# Minibinder variants against the MI domain of human eIF4G2

The target was the MI domain of human eukaryotic translation initiation factor 4 gamma 2.

Target sequence: ELLKLTETVVTEYLNSGNANEAVNGVREMRAPKHFLPEMLSKVIILSLDRSDEDKEKASSLISLLKQEGIATSDNFMQAFLNVLDQCPKLEVDIPLVKSYLAQFAARAIISELVSISELAQPLE

Starting binder: MSDKEYYDLFKRKLSALGYSNVSDEEMEKRVNDLLSIANSIGDPRIRNLALILLEALKIYLKERKRKKRAAKQ

Co-folded model of the target and the binder:
């Protein structure tokens, strides 16, 4: 299933830091475009119980997927909202999850994955 | 004002602050205004989103300022 493949690719990337292998792994999944928000949400979620360095690696992968034309700014915004909706559940084990989400959003703006205008848009 | 109206106002002011280049004193005033607007939202889901977006912008603006100073040195 695509979720298990995503977990494998992301976990190996967070452990190794090998961005090219991660991008190649994502391409080999041949995921339909509507899966991309879920894929990006998994990148964020799998990093939450990891180091700050690994969270930065997760942000770098998301930005690289955009640079490679695989993911879009809208995919990230949908993923961000998806994780936000899971915060009541995630907070049980990850008390700082909201702070981590703010950091992901900030890194996304810094790397130009999303613009400030896009961040301010209605998300319905 | 309704939650939707507060959130729409919040987003407009958030965007304006993000594209601004104001003094630290003015920045603090605008951040406090945004915080007040966010805390006026009754729906906790919308309020939490607004608060997270404000925190993200604060992080971004601090980093933008740090990079600007480093580039001048």
């Amino acid at each position: 299933e695509l979720l298990k493949l995503t977990e494998t690719v992301v976990t190996e990337y967070l452990n190794s830091g090998n961005a090219n292998e991660a991008v190649n792994g994502v391409r080999e999944m041949r995921a339909p475009k509507h899966f991309l928000p879920e894929m990006l949400s998994k990148v964020i979620i799998l990093s939450l119980d990891r180091s700050d360095e690994d969270k930065e690696k997760a942000s770098s992968l998301i930005s690289l997927l955009k640079q490679e034309g695989i993911a879009t700014s809208d995919n990230f915004m949908q993923a961000f909202l998806n994780v936000l909706d899971q915060c009541p559940k995630l907070e049980v084990d990850i008390p700082l999850v909201k702070s981590y989400l703010a950091q992901f959003a900030a890194r996304a703006i810094i790397s130009e994955l999303v613009s400030i205008s896009e961040l301010a848009q209605p998300l319905e | 004002m309704s939650d939707k109206e507060y959130y729409d106002l919040f987003k407009r002011k958030l965007s304006a602050l993000g594209y601004s280049n104001v003094s630290d004193e003015e920045m603090e005033k605008r951040v406090n205004d945004l915080l007040s607007i966010a805390n006026s939202i009754g729906d906790p889901r919308i309020r939490n989103l607004a608060l997270i977006l404000l925190e993200a912008l604060k992080i971004y603006l601090k980093e933008r300022k740090r990079k600007k100073r480093a580039a001048k040195q």

All structures and binding effects described here were predicted, and none were measured.

## The Ile116 surface and the alanine patch

Round 1 applied p.Tyr19Leu/p.Ala56Gly to the starting binder. Binder Tyr19 had rested on target Ile116 and hydrogen-bonded to Ser117, while binder Ala56 sat against the target's Ala102, Ala105 and Ala106. The variant ranked lower and was dropped. Leu19 made no lasting contact, and Gly56 only grazed the alanine patch. Glycine removes a methyl group and tends to loosen a helix, which may have contributed, although either mutation could have been responsible.

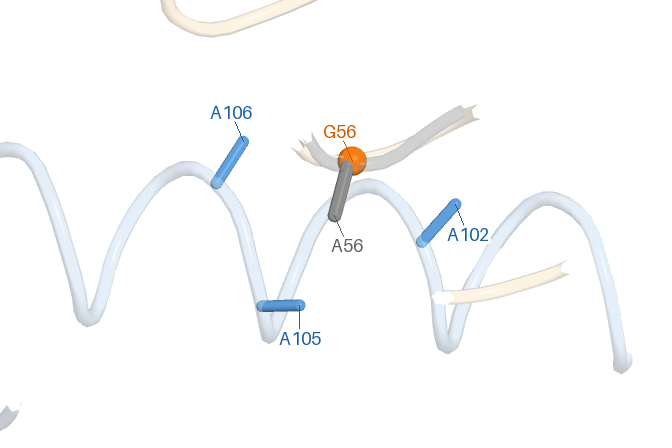
Binder mutation p.Ala56Gly, with the old residue in gray, the new one in orange, and target Ala102, Ala105 and Ala106 in blue. The close-ups each come from a single predicted structure, whose polar contacts are dashed; only those that persist from model to model count as bonds in the text.

Round 2 tried p.Gly18Ala/p.Tyr19Asn, again on the starting binder, replacing a glycine that brushed target Ile116 and the tyrosine bonded to target Ser117. It came out ahead in the prediction and became the template, the best design so far and the base for further mutations. Ala18 still only brushed the target and Asn19 had no stable partner, though binder Leu14 and Leu53 now reached target Ile116. The contacts did not clearly explain the gain; alanine may have steadied helix 1.

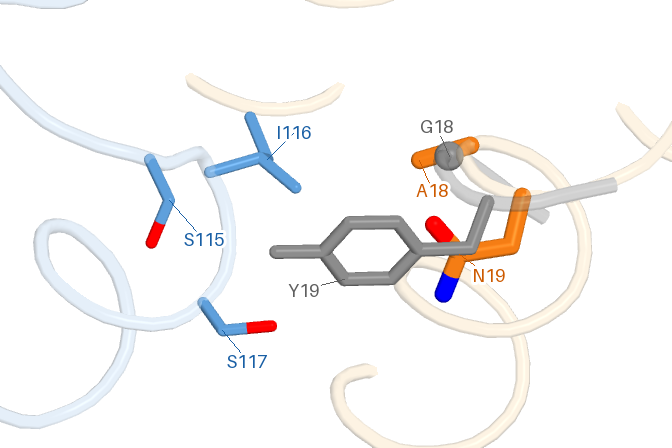
Binder mutations p.Gly18Ala/p.Tyr19Asn beside target Ser115, Ile116 and Ser117.

## Lys98 and the hydrophobic center

Round 3 introduced p.Tyr7Gln/p.Asn21Asp/p.Asn48Ala/p.Lys72Arg. In the template, Tyr7 hydrogen-bonded to the backbone of target Ala120, and Asn48 to target Lys98; binder Asn21 and Lys72 had no regular contacts. The set was expected to hurt and was not kept. Gln7 and Ala48 hardly met the target, so the two missing hydrogen bonds were a plausible cause, despite a new salt bridge from binder Lys11 to target Glu124.

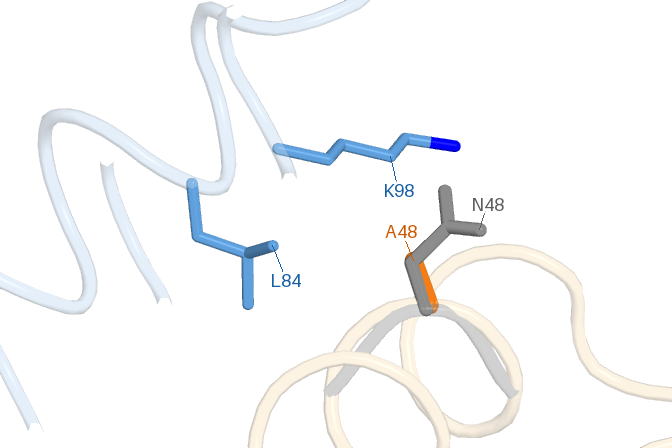
Binder mutation p.Asn48Ala with target Leu84 and Lys98.

Round 4 tested p.Tyr7Met/p.Ile46Trp/p.Leu53Val/p.Ala56Tyr. Besides the backbone-bonded Tyr7, it changed binder Ile46, which grazed target Leu123; Leu53, which lay against target Ile116, Leu119 and Ala120; and Ala56, on the alanine patch. By the model, this variant was far less likely to bind, and the template stood. The binder could not be placed reliably, so its new contacts were unknown. A tyrosine was probably too large for the space at position 56, but the other mutations may also have mattered.

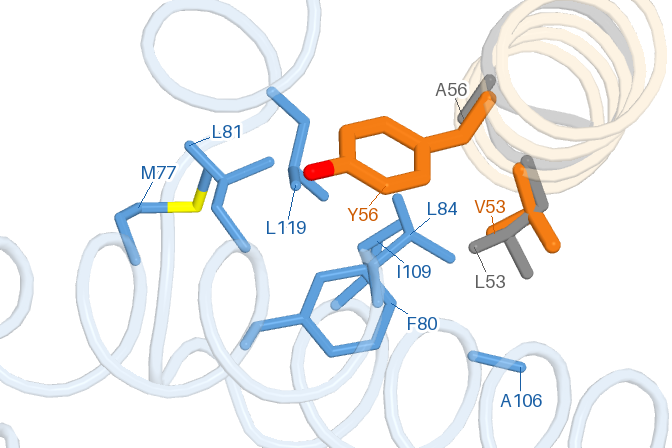
Binder mutations p.Leu53Val/p.Ala56Tyr, with the old binder laid onto the new pose, near target Phe80, Leu84, Ala106 and Leu119.

In round 5, p.Ala18Gly/p.Asn48Asp/p.Lys67Val changed the binder's hydrogen-bond partner for target Lys98, along with Ala18 and Lys67, which lightly touched target Ile116 and Ile110 respectively. The ranking was about the same, and the template was retained. Binder Asp48 formed a salt bridge with target Lys98, a natural charge match that brought no net predicted gain in this combination.

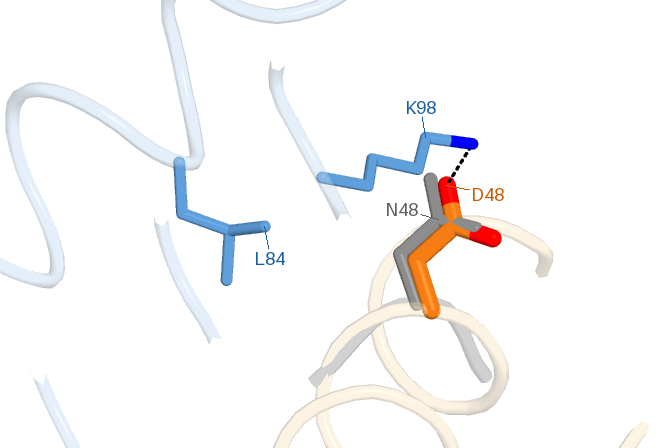
Binder mutation p.Asn48Asp with target Leu84 and Lys98.

Round 6 made p.Tyr7Leu/p.Lys11Phe/p.Arg45Lys/p.Leu53Gln. Binder Tyr7 and Lys11 had contacted target Ala120, Arg45 had formed a salt bridge with target Asp85, and Leu53 had covered the surface around target Leu119. The variant came out far behind in the prediction and was discarded. Leu7 and Phe11 both found contacts, but Lys45 lost the salt bridge, and Gln53 kept only target Leu119, adding a hydrogen bond to its backbone. A polar amide in hydrophobic surroundings and the loss of arginine were both possible causes.

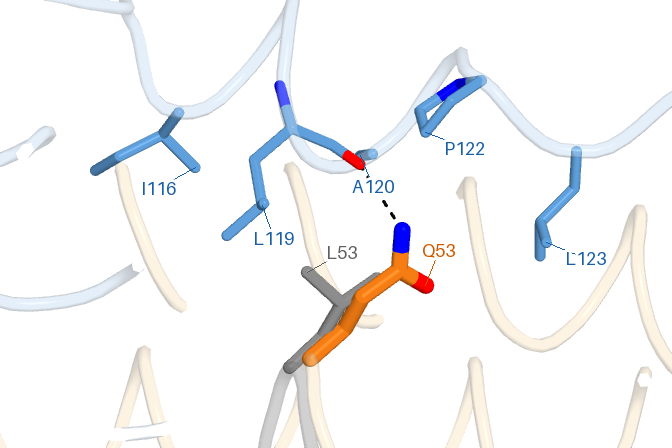
Binder mutation p.Leu53Gln among target Ile116, Leu119, Ala120, Pro122 and Leu123.

## The stretch from Ile110 to Glu124

Round 7 applied p.Leu14Phe/p.Ser15Val/p.Glu63Tyr. Binder Leu14 had leaned on target Ile116, Ser15 had skimmed target Ser117, and Glu63 had lain against target Ile110. This design ranked slightly higher and became the template. Phe14 spanned target Ile116 and Ala120, Val15 lightly touched both, and Tyr63 stayed on target Ile110. Broader nonpolar cover plausibly suited these hydrophobic residues, though no single mutation could be credited.

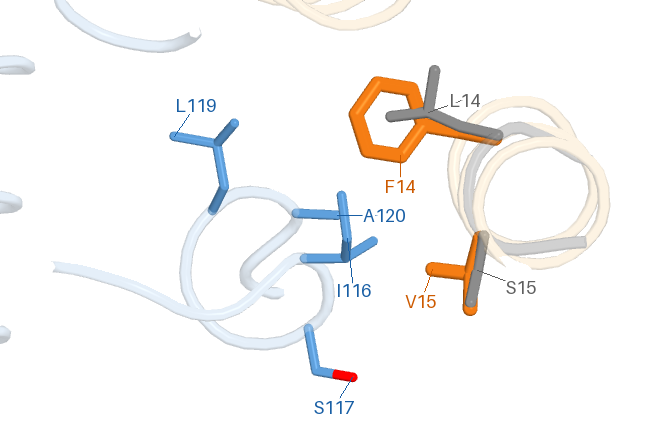
Binder mutations p.Leu14Phe/p.Ser15Val facing target Ile116, Ser117, Leu119 and Ala120.

Round 8 tried p.Tyr7Arg/p.Lys11Ser/p.Phe14Leu/p.Asn48Asp. The template's Tyr7 contacted target Leu123 and the Gln121 backbone, its Lys11 and Phe14 shared target Ala120, and its Asn48 bonded to target Lys98. The variant came out about level and was not adopted. Arg7 hydrogen-bonded to the backbone of target Leu123, Ser11 bonded to target Glu124, and Asp48 made its salt bridge, while Leu14 fell short of target Ala120. The polar gains may have been small, or offset by the lost packing.

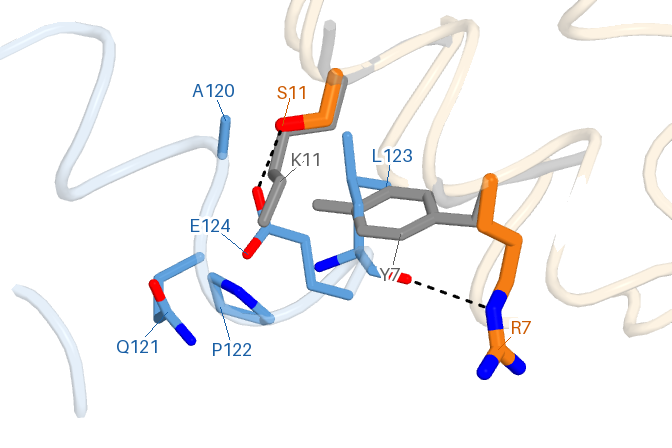
Binder mutations p.Tyr7Arg/p.Lys11Ser along target residues Ala120 to Glu124.

## Around Leu84, Leu123 and Ser117

Round 9 placed p.Arg45His/p.Leu49Thr/p.Ile52Val in helix 3. Binder Arg45 had paired with target Asp85, Leu49 had touched target Leu84, and Ile52 had nestled among target Phe80, Leu84, Lys98, Leu101 and Ala102. The set was expected neither to help nor to hurt, so the template stayed. Val52 kept all five neighbors and Thr49 kept its one, suggesting room for somewhat smaller side chains. His45 lost the salt bridge, which therefore did not appear essential.

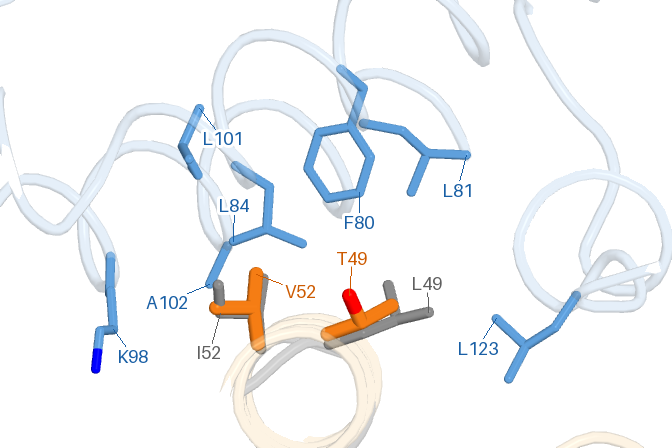
Binder mutations p.Leu49Thr/p.Ile52Val with target Phe80, Leu84, Lys98, Leu101 and Ala102.

In round 10, p.Asn19Tyr/p.Ile46Thr replaced an asparagine with no stable contact and an isoleucine resting on target Leu123. The design ranked about the same and was set aside. Binder Tyr19 reached target Ile116 without bonding to Ser117, and Thr46 still met target Leu123. Threonine's similar branched shape may have let it stand in for isoleucine.

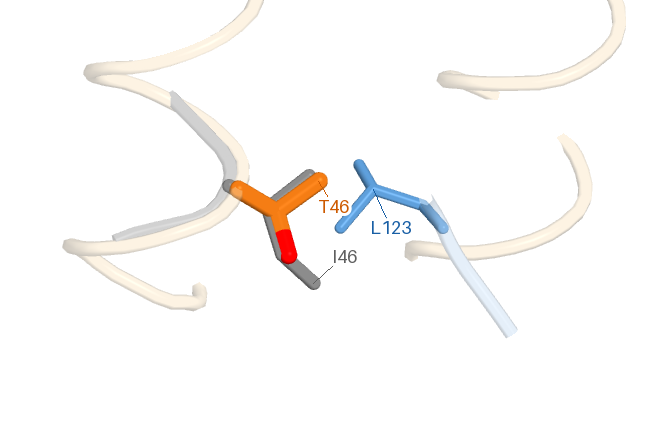
Binder mutation p.Ile46Thr next to target Leu123.

Round 11 combined p.Lys11Ala/p.Ala18Gly/p.Asn19Tyr/p.Asn48Asp. Binder Lys11 had touched target Ala120, Ala18 had touched target Ile116, Asn19 had been free, and Asn48 had bonded to target Lys98. The model rated the result slightly more likely to bind, and it became the template. Tyr19 now engaged both target Ile116 and Ser117, and Asp48 lay against target Lys98 in a salt bridge, while Ala11 and Gly18 made only faint contact. The polar pairings may have helped together, although each mutation except p.Lys11Ala had already appeared in a level round.

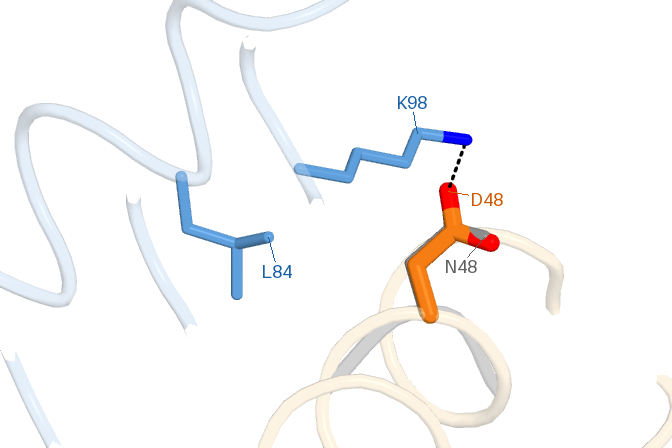
Binder mutation p.Asn48Asp beside target Lys98 and Leu84.

Round 12 tested p.Tyr19Asn/p.Gly42Lys/p.Tyr63His/p.Lys67Val. The template's Tyr19 contacted target Ile116 and Ser117, and its Tyr63 covered target Ile110; the other two positions had no steady partners. The prediction scarcely moved, and the template was kept. Asn19 lost the hydrogen bond, while His63 stayed on target Ile110, suggesting that neither tyrosine was indispensable.

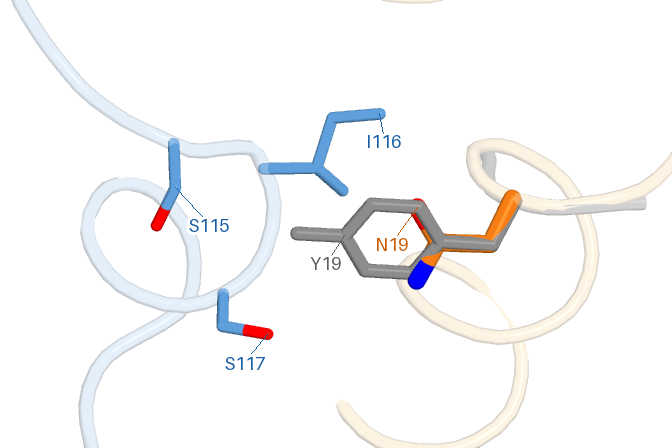
Binder mutation p.Tyr19Asn near target Ser115, Ile116 and Ser117.

## Phe80, Leu119 and the surrounding rim

Round 13 introduced p.Ile46Trp/p.Ile52Ser/p.Leu53Tyr/p.Tyr60His. Binder Ile46 had met target Leu123, and Ile52 had filled the space among target Phe80, Lys98, Leu101 and Ala102. Binder Leu53 had touched target Phe80 and Leu119, and Tyr60 had bridged target Ile109 and Ile116. The variant ranked far lower and was dropped. Ser52 only skimmed its neighbors and His60 lost target Ile116, although Trp46 found target Pro122 and Tyr53 kept both partners. Lost hydrophobic packing at position 52 was a likely contributor, but was not tested alone.

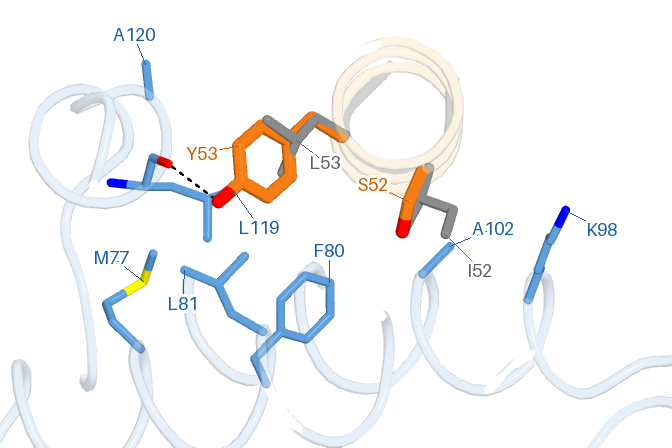
Binder mutations p.Ile52Ser/p.Leu53Tyr among target Phe80, Lys98, Ala102 and Leu119.

Round 14 applied p.Val15Ser/p.Gly18Val/p.Tyr19Asn/p.Arg45Lys. Binder Val15 and Gly18 had grazed target Ile116, Tyr19 had held target Ile116 and Ser117, and Arg45 had paired with target Asp85. These mutations were expected to hurt greatly and were not carried forward. Val18 settled on target Ile116, but Asn19 and Lys45 lost their polar bonds, and helix 3 lost contacts with target Phe80, Leu81 and Leu123. Since each bond had been lost before without penalty, a wider shift, perhaps caused by the bulkier Val18, seemed a plausible explanation.

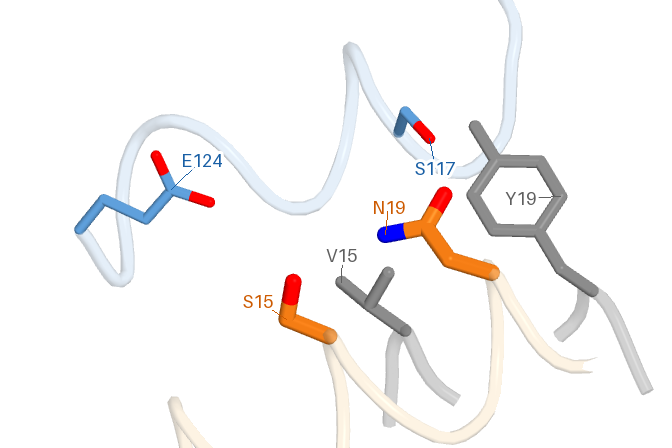
Binder mutations p.Val15Ser/p.Tyr19Asn, with the old binder laid onto the new pose, near target Ser117 and Glu124.

Round 15 made p.Tyr19Asn/p.Leu53Met/p.Glu55Phe. It replaced the tyrosine at target Ile116 and Ser117, the leucine on target Phe80 and Leu119, and a glutamate beside target Ala102. By the model, the variant was about as likely to bind as the template, which remained. Asn19 touched the target only faintly, Met53 lay on target Leu119 and Ala120, and Phe55 added target Ser99. Flexible, nonpolar methionine probably served much as leucine had.

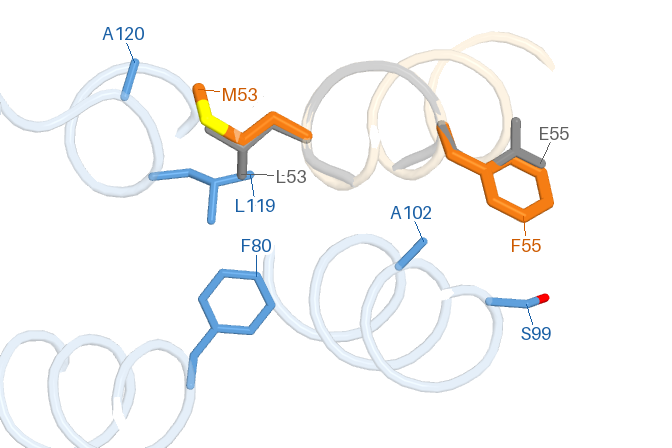
Binder mutations p.Leu53Met/p.Glu55Phe with target Phe80, Ser99, Ala102, Leu119 and Ala120.

Round 16 tried p.Tyr7Trp/p.Tyr19His/p.Leu49Asn/p.Tyr63Trp. The binder's Tyr7, Tyr19 and Tyr63 had rested on target Leu123, Ile116 and Ile110 respectively, and its Leu49 on target Leu81 and Leu84. The design came out roughly even, leaving the template in place. Trp7 covered target Leu123 and Glu124 and added a backbone hydrogen bond, while Trp63 kept target Ile110. Binder His19 and Asn49 made little contact, and Arg45 lost its salt bridge, so gains and losses may have canceled.

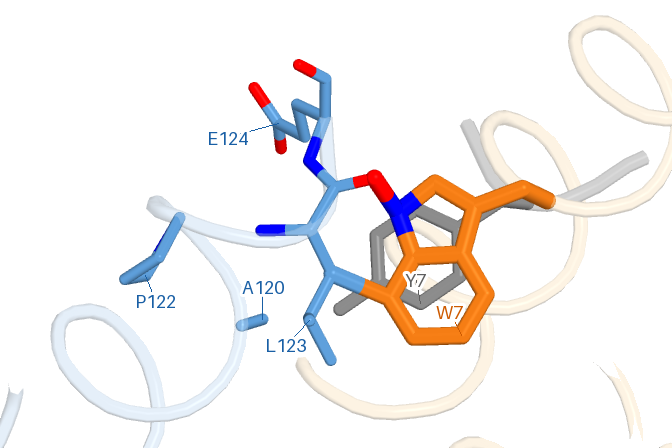
Binder mutation p.Tyr7Trp beside target Ala120, Pro122, Leu123 and Glu124.

## The whole interface

The best design was the round 11 template, which ranked far higher than the start and differed from it by p.Lys11Ala/p.Leu14Phe/p.Ser15Val/p.Asn48Asp/p.Glu63Tyr. Its interface was predicted with confidence.

Final binder: MSDKEYYDLFARKFVALGYSNVSDEEMEKRVNDLLSIANSIGDPRIRDLALILLEALKIYLKYRKRKKRAAKQ

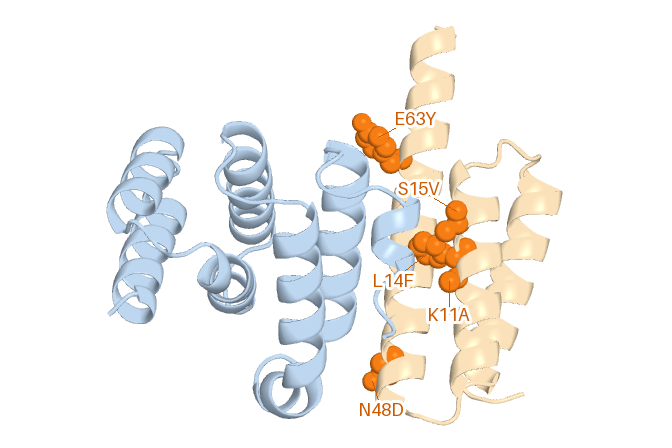
The final complex, with the target in pale blue, the binder in pale orange, and side chains that differ from the start as orange spheres.

The predictions favored a nonpolar face on binder helix 3. That meant isoleucine or valine at position 52 against target Phe80 and Leu101, leucine or methionine at 53 against target Leu119, and alanine at 56 on the alanine patch. Binder Ile59, Tyr60 and an aromatic residue at 63 extended that face over target Ala106, Ile109 and Ile110. On helix 1, the favored design set Phe14 over target Ile116 and Ala120.

At the edges, binder Asp48 and Arg45 matched the charges of target Lys98 and Asp85, though neither salt bridge appeared decisive. Binder positions 7, 19 and 49 accepted several side chains. The changes to avoid, each seen only alongside other mutations in lower-ranked designs, were glycine or tyrosine at 56, serine at 52, valine, glutamine or tyrosine at 53, histidine at 60, alanine at 48, lysine at 45 and valine at 18.